User: Which surface of the target, a Marinobacter nucleoside 2-deoxyribosyltransferase, does this nanobody cover?

Target: MPSPQTFAVYLAGPEVFLEEAQRKEIIAEKQRILQNLGMTGLDPMDNELAQPEDAPAMARAQEIYQANVNLLHRCDGALVNLTPFRGPSADAGTVFETGYLAALGKPMMGYTLYPGDYEERVAQPGAAGLDEFGCSVEDFGQVDNLMIESAILSLGGRVIRSARKVREGELAFDREVFRIAATALAEKLRQGPSG

Starting nanobody: QVQLQQSGGGLVQAGGSLRLSCAASGRLSSNQHFGWFRQAPGKEREFVGGILSGVNVTTYADSVRGRFTISRDDAKATVYLQMNSLKPEDTAVYYCATSRTAITSDYVSPDAIWGQGTQVTVSS

The predicted pose of the binder on its target:
Amino acid sequence: MPSPQTFAVYLAGPEVFLEEAQRKEIIAEKQRILQNLGMTGLDPMDNELAQPEDAPAMARAQEIYQANVNLLHRCDGALVNLTPFRGPSADAGTVFETGYLAALGKPMMGYTLYPGDYEERVAQPGAAGLDEFGCSVEDFGQVDNLMIESAILSLGGRVIRSARKVREGELAFDREVFRIAATALAEKLRQGPSG
Amino acid sequence: QVQLQQSGGGLVQAGGSLRLSCAASGRLSSNQHFGWFRQAPGKEREFVGGILSGVNVTTYADSVRGRFTISRDDAKATVYLQMNSLKPEDTAVYYCATSRTAITSDYVSPDAIWGQGTQVTVSS
């Protein structure tokens, strides 16, 4: 029996910065996968904004922030793209949203295009756990700073790593990794607190 | 460091069933993926299905969906492949694999650890 309840799932990630045609193609595929699992994606790029396009940049930024926060409160859970973006760590906006969702107690599943541990990306080879500036690098077997993956794990989620090799800075869509993450989130949401 | 020991397999008539086991030993990650693959003589290795440790999420190749079931026993660090309604086309050497990265029909890490293989032969 199909469930009358469709879960709303926030879609966090750096895809918002991709070229428009590529971004729209990725979002359409995400929505198809989600629909087959009884979920609907809340895409932050689909927010209706009241400010005119020529409003001051800071006012526009504040409106976008509030619109995205409203989606975080309304969602039942989230799919979080933790692929490193503009550096060795996940997109800063995405990390902020992950922490926000954790505080709200919302189940999350993460995914990343990078298969290795954070330490492997940041530490210099043969440099005994130091980066190029001599700063220590954490080595907890996680994809990023411990606060990020640990927040997801603490609510029963996981971070799915792609085995695909990618160039630094490349954002591509790994359909099967997203499907695994989405399927796990759907199972978690269907079980609820008693599950 | 992780090692996989396979068991099960053998000869079975079409329509029959077999269960394969893949026991893992050594230090496993909390995010450990397991996959089943098969390779018939003269063919490329193909994905059969996968499971993620710690959550009950499975995936299957279209050719086996509805006939094969992957399950696990976390206490024994063992993954199972239950094969029902077997066909001669299922004849192959079956391999399990494990990795910290996703195991899918599209890709498996070159660093994945593989079991030794188990022959399954389905006679008509």

Expert: It covers the target strand from Arg158 to Arg161, nearby loops and the helix carrying Ile180. Numbering is sequential along each chain, without an antibody scheme. Every structure and effect on binding here is a computational prediction, not a measurement.

User: Is complex formation favoured or disfavoured by mutating the binder's threonine 101 to alanine and alanine 102 to isoleucine?

Expert: Disfavoured, in the prediction, so the starting design stays. In CDR3, Ala101 loses threonine's packing against target Pro115 and Ser162. Ile102 keeps the backbone hydrogen bond to target Arg161 and reaches Glu176, Val177 and Ile180, but binder His33, Leu52 and Gly54 lose contacts with the strand.

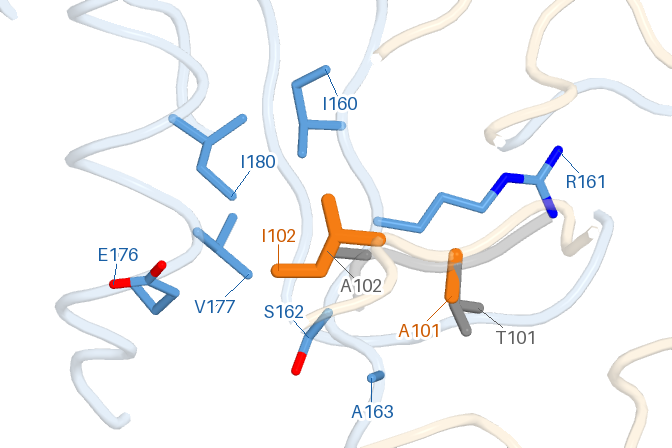
Threonine 101 to alanine and alanine 102 to isoleucine near target Arg161 and Ile180, with old side chains gray, new ones orange and target residues blue. Here and below, any dashes link polar atoms that lie close in one sampled model; only those that persist from model to model count as bonds in the text.

User: Is a variant with threonine 101 to aspartate and threonine 104 to arginine worse at binding?

Expert: Yes, it is predicted to be far worse. Thr101 rested against the target around Arg161, and Thr104 against target Glu176. The variant has no reliable placement, so contacts cannot explain the loss.

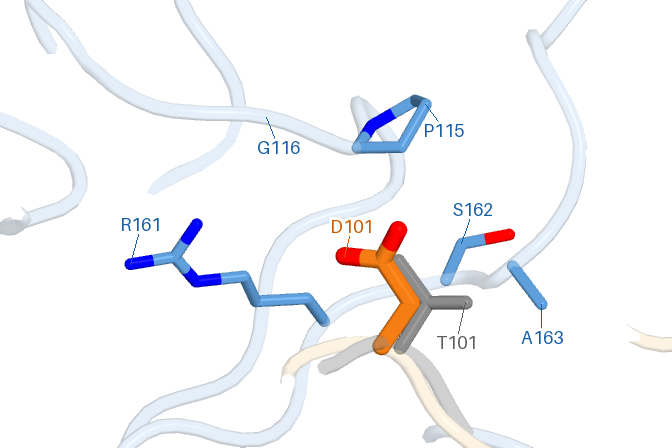
Threonine 101 to aspartate beside target Pro115 and Arg161.

User: Rank serine 30 to proline plus tyrosine 107 to aspartate against the starting design.

Expert: The variant is predicted to bind more strongly and becomes the best design so far. In CDR1, Ser30 only grazed target Arg158, whereas Pro30 hydrogen bonds to it through the backbone. Asp107 gives up tyrosine's packing on target Ala163 and Arg164. CDR2 trades contacts with target Arg158 for contact with the helix. Proline may steady its loop, though neither mutation is tested alone.

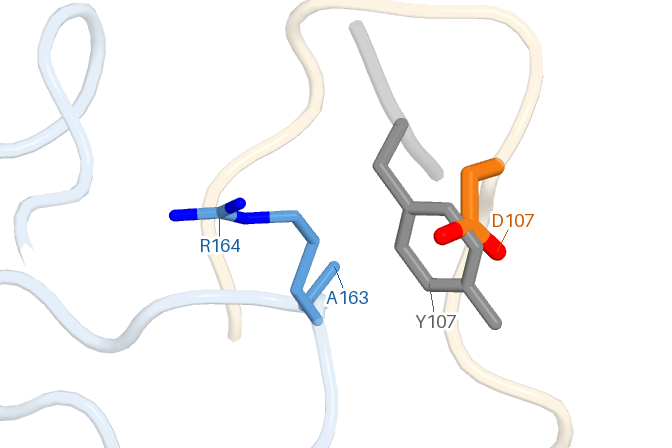
Tyrosine 107 to aspartate beside target Ala163 and Arg164.

User: On that design, do valine 57 to phenylalanine and arginine 100 to threonine favour complex formation?

Expert: They strongly disfavour it in the model and are dropped. Thr100 cannot make arginine's salt bridge to target Asp117. Phe57 stays on the target helix but loses Ala184, and binder His33 leaves target Ile160. The missing charge, the added bulk or both could be responsible.

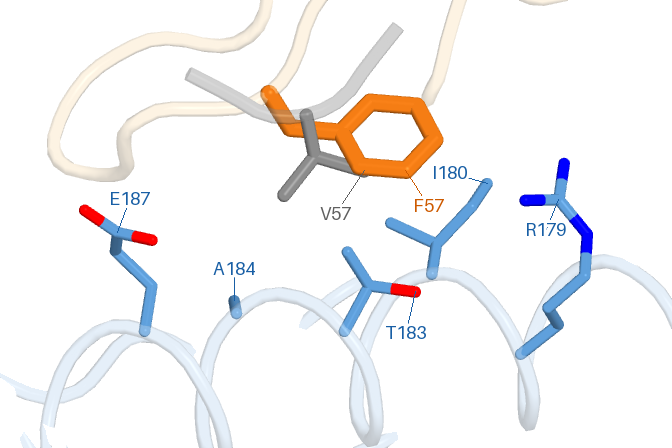
Valine 57 to phenylalanine near target Ile180, Thr183 and Ala184.

User: Is binding worse with asparagine 56 to aspartate and threonine 58 to isoleucine?

Expert: Yes, predicted binding is worse. Binder position 56 only skims target Glu187 either way, and Ile58 loses threonine's faint contact with target Arg179. Such marginal contacts do little to explain the result.

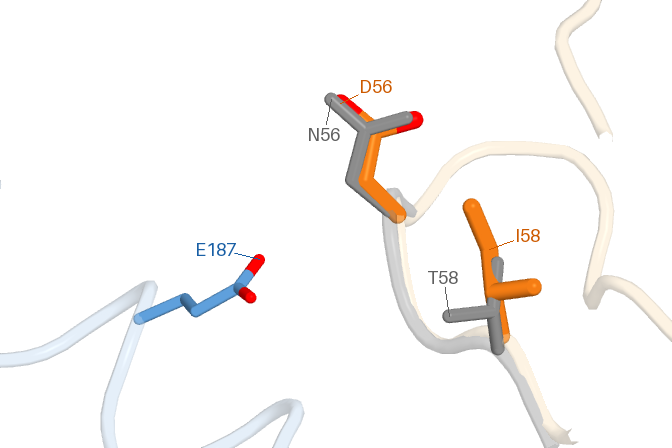
Asparagine 56 to aspartate and threonine 58 to isoleucine near target Glu187.

User: How does alanine 102 to aspartate with aspartate 107 to phenylalanine rank?

Expert: The best design so far is expected to bind far more strongly. Ala102 paired its backbone with target Arg161, while Asp107 lay loosely by target Arg164. The variant cannot be placed with confidence, leaving its contacts unknown.

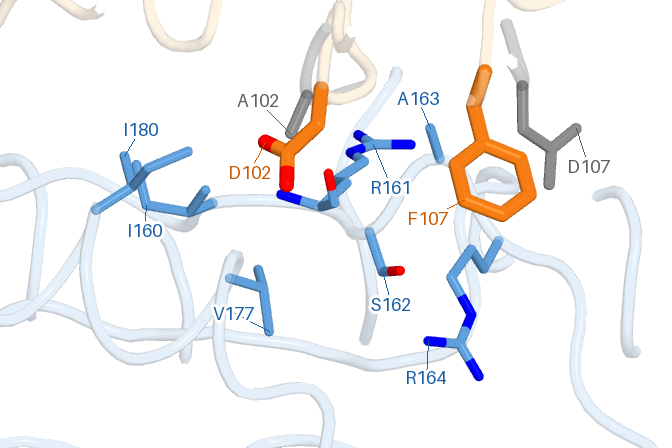
Alanine 102 to aspartate and aspartate 107 to phenylalanine near target Arg161, Arg164 and Ile180.

User: Is the complex favoured by histidine 33 to phenylalanine with alanine 102 to aspartate?

Expert: It is computed to be heavily disfavoured. Phe33 keeps histidine's contact with target Ile160 and adds Ile180. Asp102 retains the backbone bond but puts a negative charge against target Ile180 and near Glu176. Repulsion and the cost of shedding water plausibly hurt.

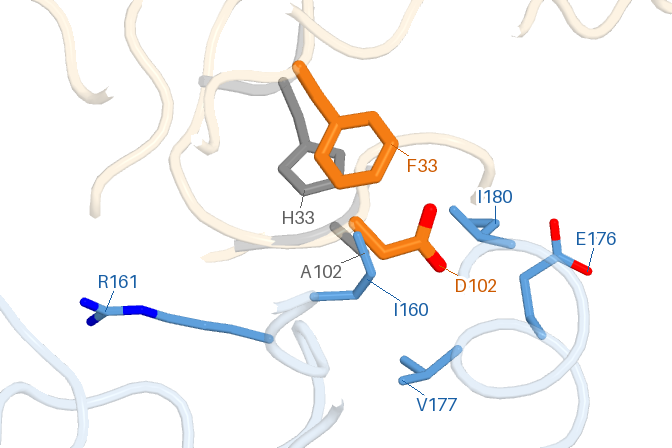
Histidine 33 to phenylalanine and alanine 102 to aspartate near target Ile160, Glu176 and Ile180.

User: Do asparagine 31 to lysine and serine 53 to threonine make binding worse?

Expert: Yes, in the model. Lys31 replaces a hydrogen bond to target Glu149 with a salt bridge, and lies against Leu153 instead of Arg158. Binder position 53 hardly reaches target Arg158 either way. A new salt bridge evidently need not improve an interface.

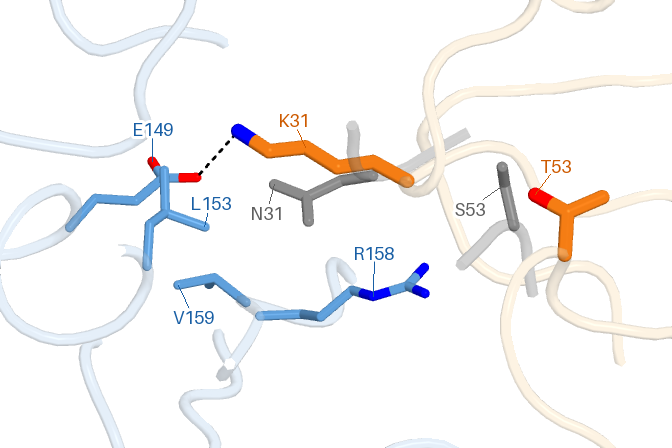
Asparagine 31 to lysine and serine 53 to threonine near target Glu149, Leu153 and Arg158.

User: Rank leucine 52 to isoleucine plus threonine 101 to serine.

Expert: The best design so far has the stronger predicted binding. Ile52 shifts from target Ile160 to Ile180. Ser101, lacking threonine's methyl group, keeps target Arg161 but loses Pro115 and Ala163. CDR1 also loses strand contacts, so even conservative mutations seem able to loosen the fit.

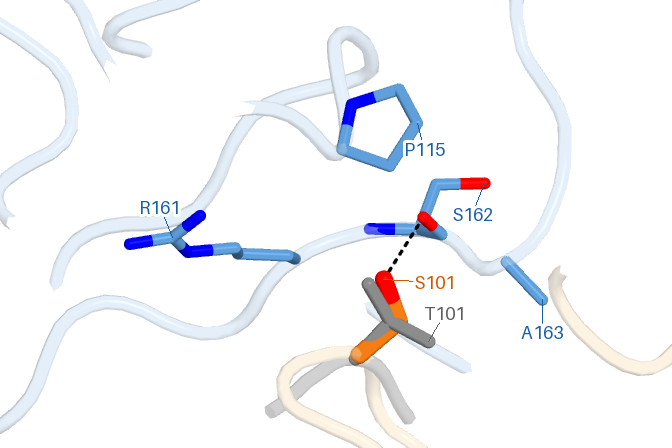
Threonine 101 to serine among target Pro115, Arg161 and Ala163.

User: Do asparagine 56 to lysine and valine 57 to isoleucine favour the complex?

Expert: They are predicted to disfavour it. Lys56, like asparagine, scarcely meets target Glu187, and Ile57 covers the same target residues as valine: Ile180, Thr183 and Ala184. The contacts leave this loss unexplained.

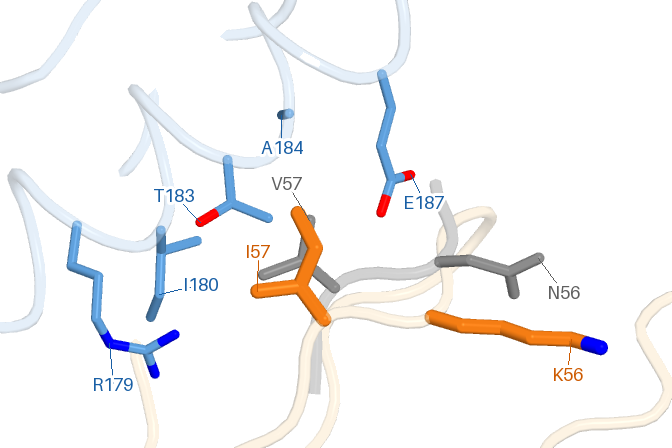
Asparagine 56 to lysine and valine 57 to isoleucine near target Ile180, Thr183 and Glu187.

User: Is asparagine 56 to threonine with alanine 102 to lysine worse?

Expert: Yes, far worse by prediction, with no dependable binding arrangement. Asn56 was peripheral, whereas Ala102 bonded to the target's Arg161 backbone. A long, charged lysine may not fit there, though this round cannot separate the two mutations.

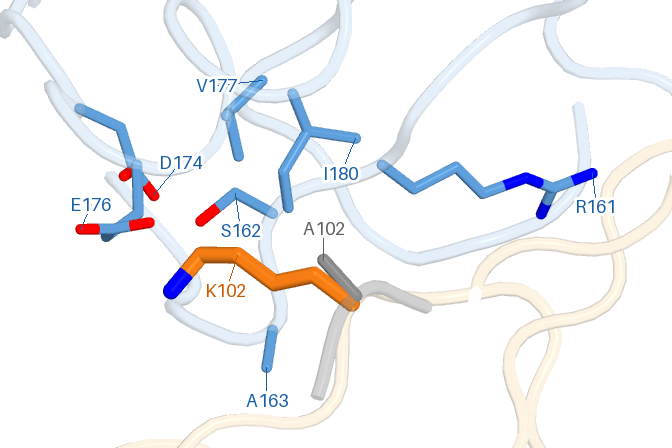
Alanine 102 to lysine near target Arg161, Glu176 and Ile180.

User: Where does asparagine 31 to lysine with threonine 101 to arginine rank?

Expert: Far below the best design so far in predicted binding. Asn31 hydrogen bonded to target Glu149, and Thr101 nestled among target Pro115, Arg161 and Ala163. The variant's position is too uncertain to say what replaces those contacts.

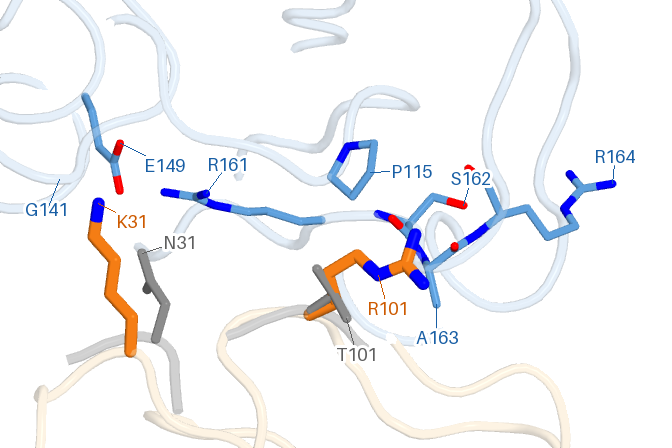
Asparagine 31 to lysine and threonine 101 to arginine, laid onto the earlier design's pose, near target Glu149 and Arg161.

User: Is complex formation favoured by leucine 52 to isoleucine and alanine 102 to tryptophan?

Expert: It is strongly disfavoured in the model. Both new side chains touch target Ile160 and Ile180, and the backbone bond to Arg161 survives. However, binder His33 loses target Ile160 and binder Val57 loses target Ile180, suggesting that the large ring displaces its neighbours.

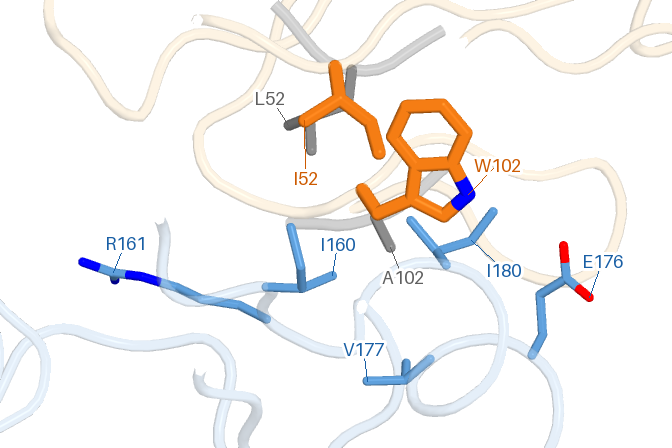
Leucine 52 to isoleucine and alanine 102 to tryptophan near target Ile160 and Ile180.

User: Is binding worse with histidine 33 to phenylalanine and asparagine 56 to aspartate?

Expert: No, it is predicted to be better, and this becomes the best design so far. Phe33 spans target Ile160 and Ile180, where histidine met only Ile160, while Asp56 drifts away from target Glu187. Binder Asn31, Leu52 and Ser53 gain strand contacts, although Val57 loses target Ile180. A nonpolar ring plausibly suits the two isoleucines, but both mutations also appeared in losing pairs, so their partners matter.

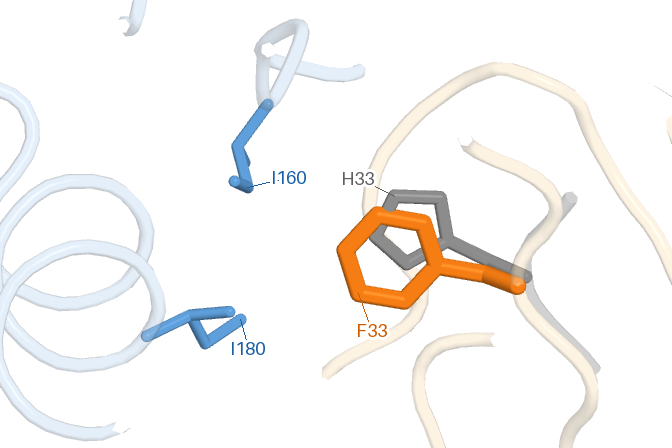
Histidine 33 to phenylalanine beside target Ile160 and Ile180.

User: Rank threonine 101 to lysine plus serine 109 to alanine against that design.

Expert: They look equivalent in the prediction, so neither mutation is kept. Lys101 holds target Pro115 and Arg161 but loses Ser162 and Ala163. Binder Ala109 and Asp107 now settle against Ala163, perhaps compensating.

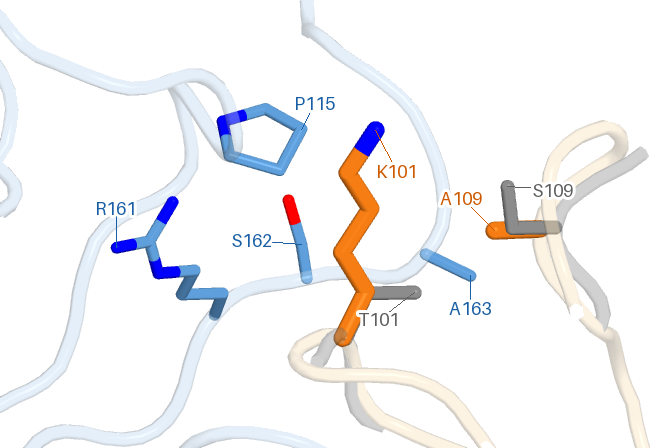
Threonine 101 to lysine and serine 109 to alanine near target Pro115, Arg161 and Ala163.

User: Do threonine 101 to lysine and serine 105 to glutamate favour or disfavour the complex?

Expert: Neither; predicted formation is about the same, and the best design so far stands. Lys101 again keeps target Pro115 and Arg161, and binder position 105 makes no lasting contact either way. Binder Arg100 gains a hydrogen bond to the target's Gly141 backbone, while Thr104 leaves target Glu176.

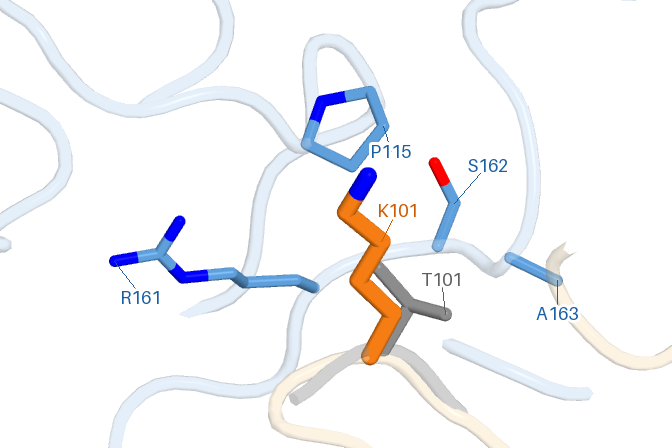
Threonine 101 to lysine beside target Pro115 and Arg161.

User: Which design is best overall, and what does this target want?

Expert: The best carries serine 30 to proline, histidine 33 to phenylalanine, asparagine 56 to aspartate and tyrosine 107 to aspartate. It is predicted to bind far better than the start, with moderate confidence in the interface.

Final nanobody: QVQLQQSGGGLVQAGGSLRLSCAASGRLSPNQFFGWFRQAPGKEREFVGGILSGVDVTTYADSVRGRFTISRDDAKATVYLQMNSLKPEDTAVYYCATSRTAITSDDVSPDAIWGQGTQVTVSS

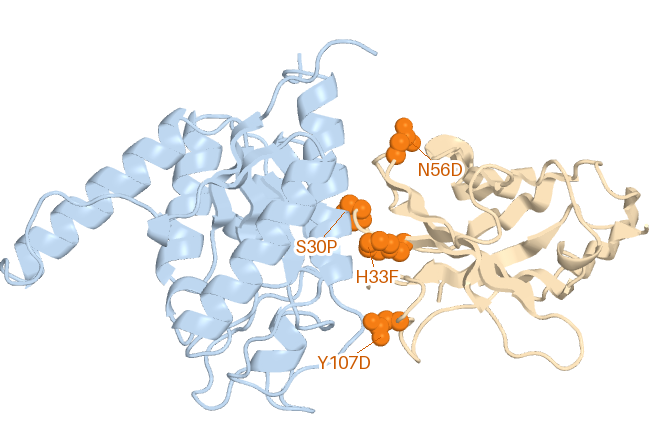
The whole final complex, with the target pale blue, the binder pale orange and side chains that differ from the start as orange spheres.

The predictions favour backbone hydrogen bonds to the target strand, from binder Pro30 and Ser53 to Arg158 and from binder Ala102 to Arg161. They favour nonpolar cover beside it, with Phe33 on target Ile160 and Ile180, Leu52 on Ile160, and a compact Val57 on Thr183 and Ala184. Polar partners complete the interface: Asn31 for target Glu149, Arg100 for target Asp117 and Asp107, which forms a salt bridge with target Arg164 in the final model.

Because mutations came in pairs, what to avoid is an inference. Keep binder position 102 small and uncharged, since every variant with isoleucine, aspartate, lysine or tryptophan there fares worse. At 101, threonine packs most broadly and lysine appears tolerated, while pairs containing alanine, serine, aspartate or arginine lose ground. Be wary of added bulk that gains contacts at the expense of those along the strand.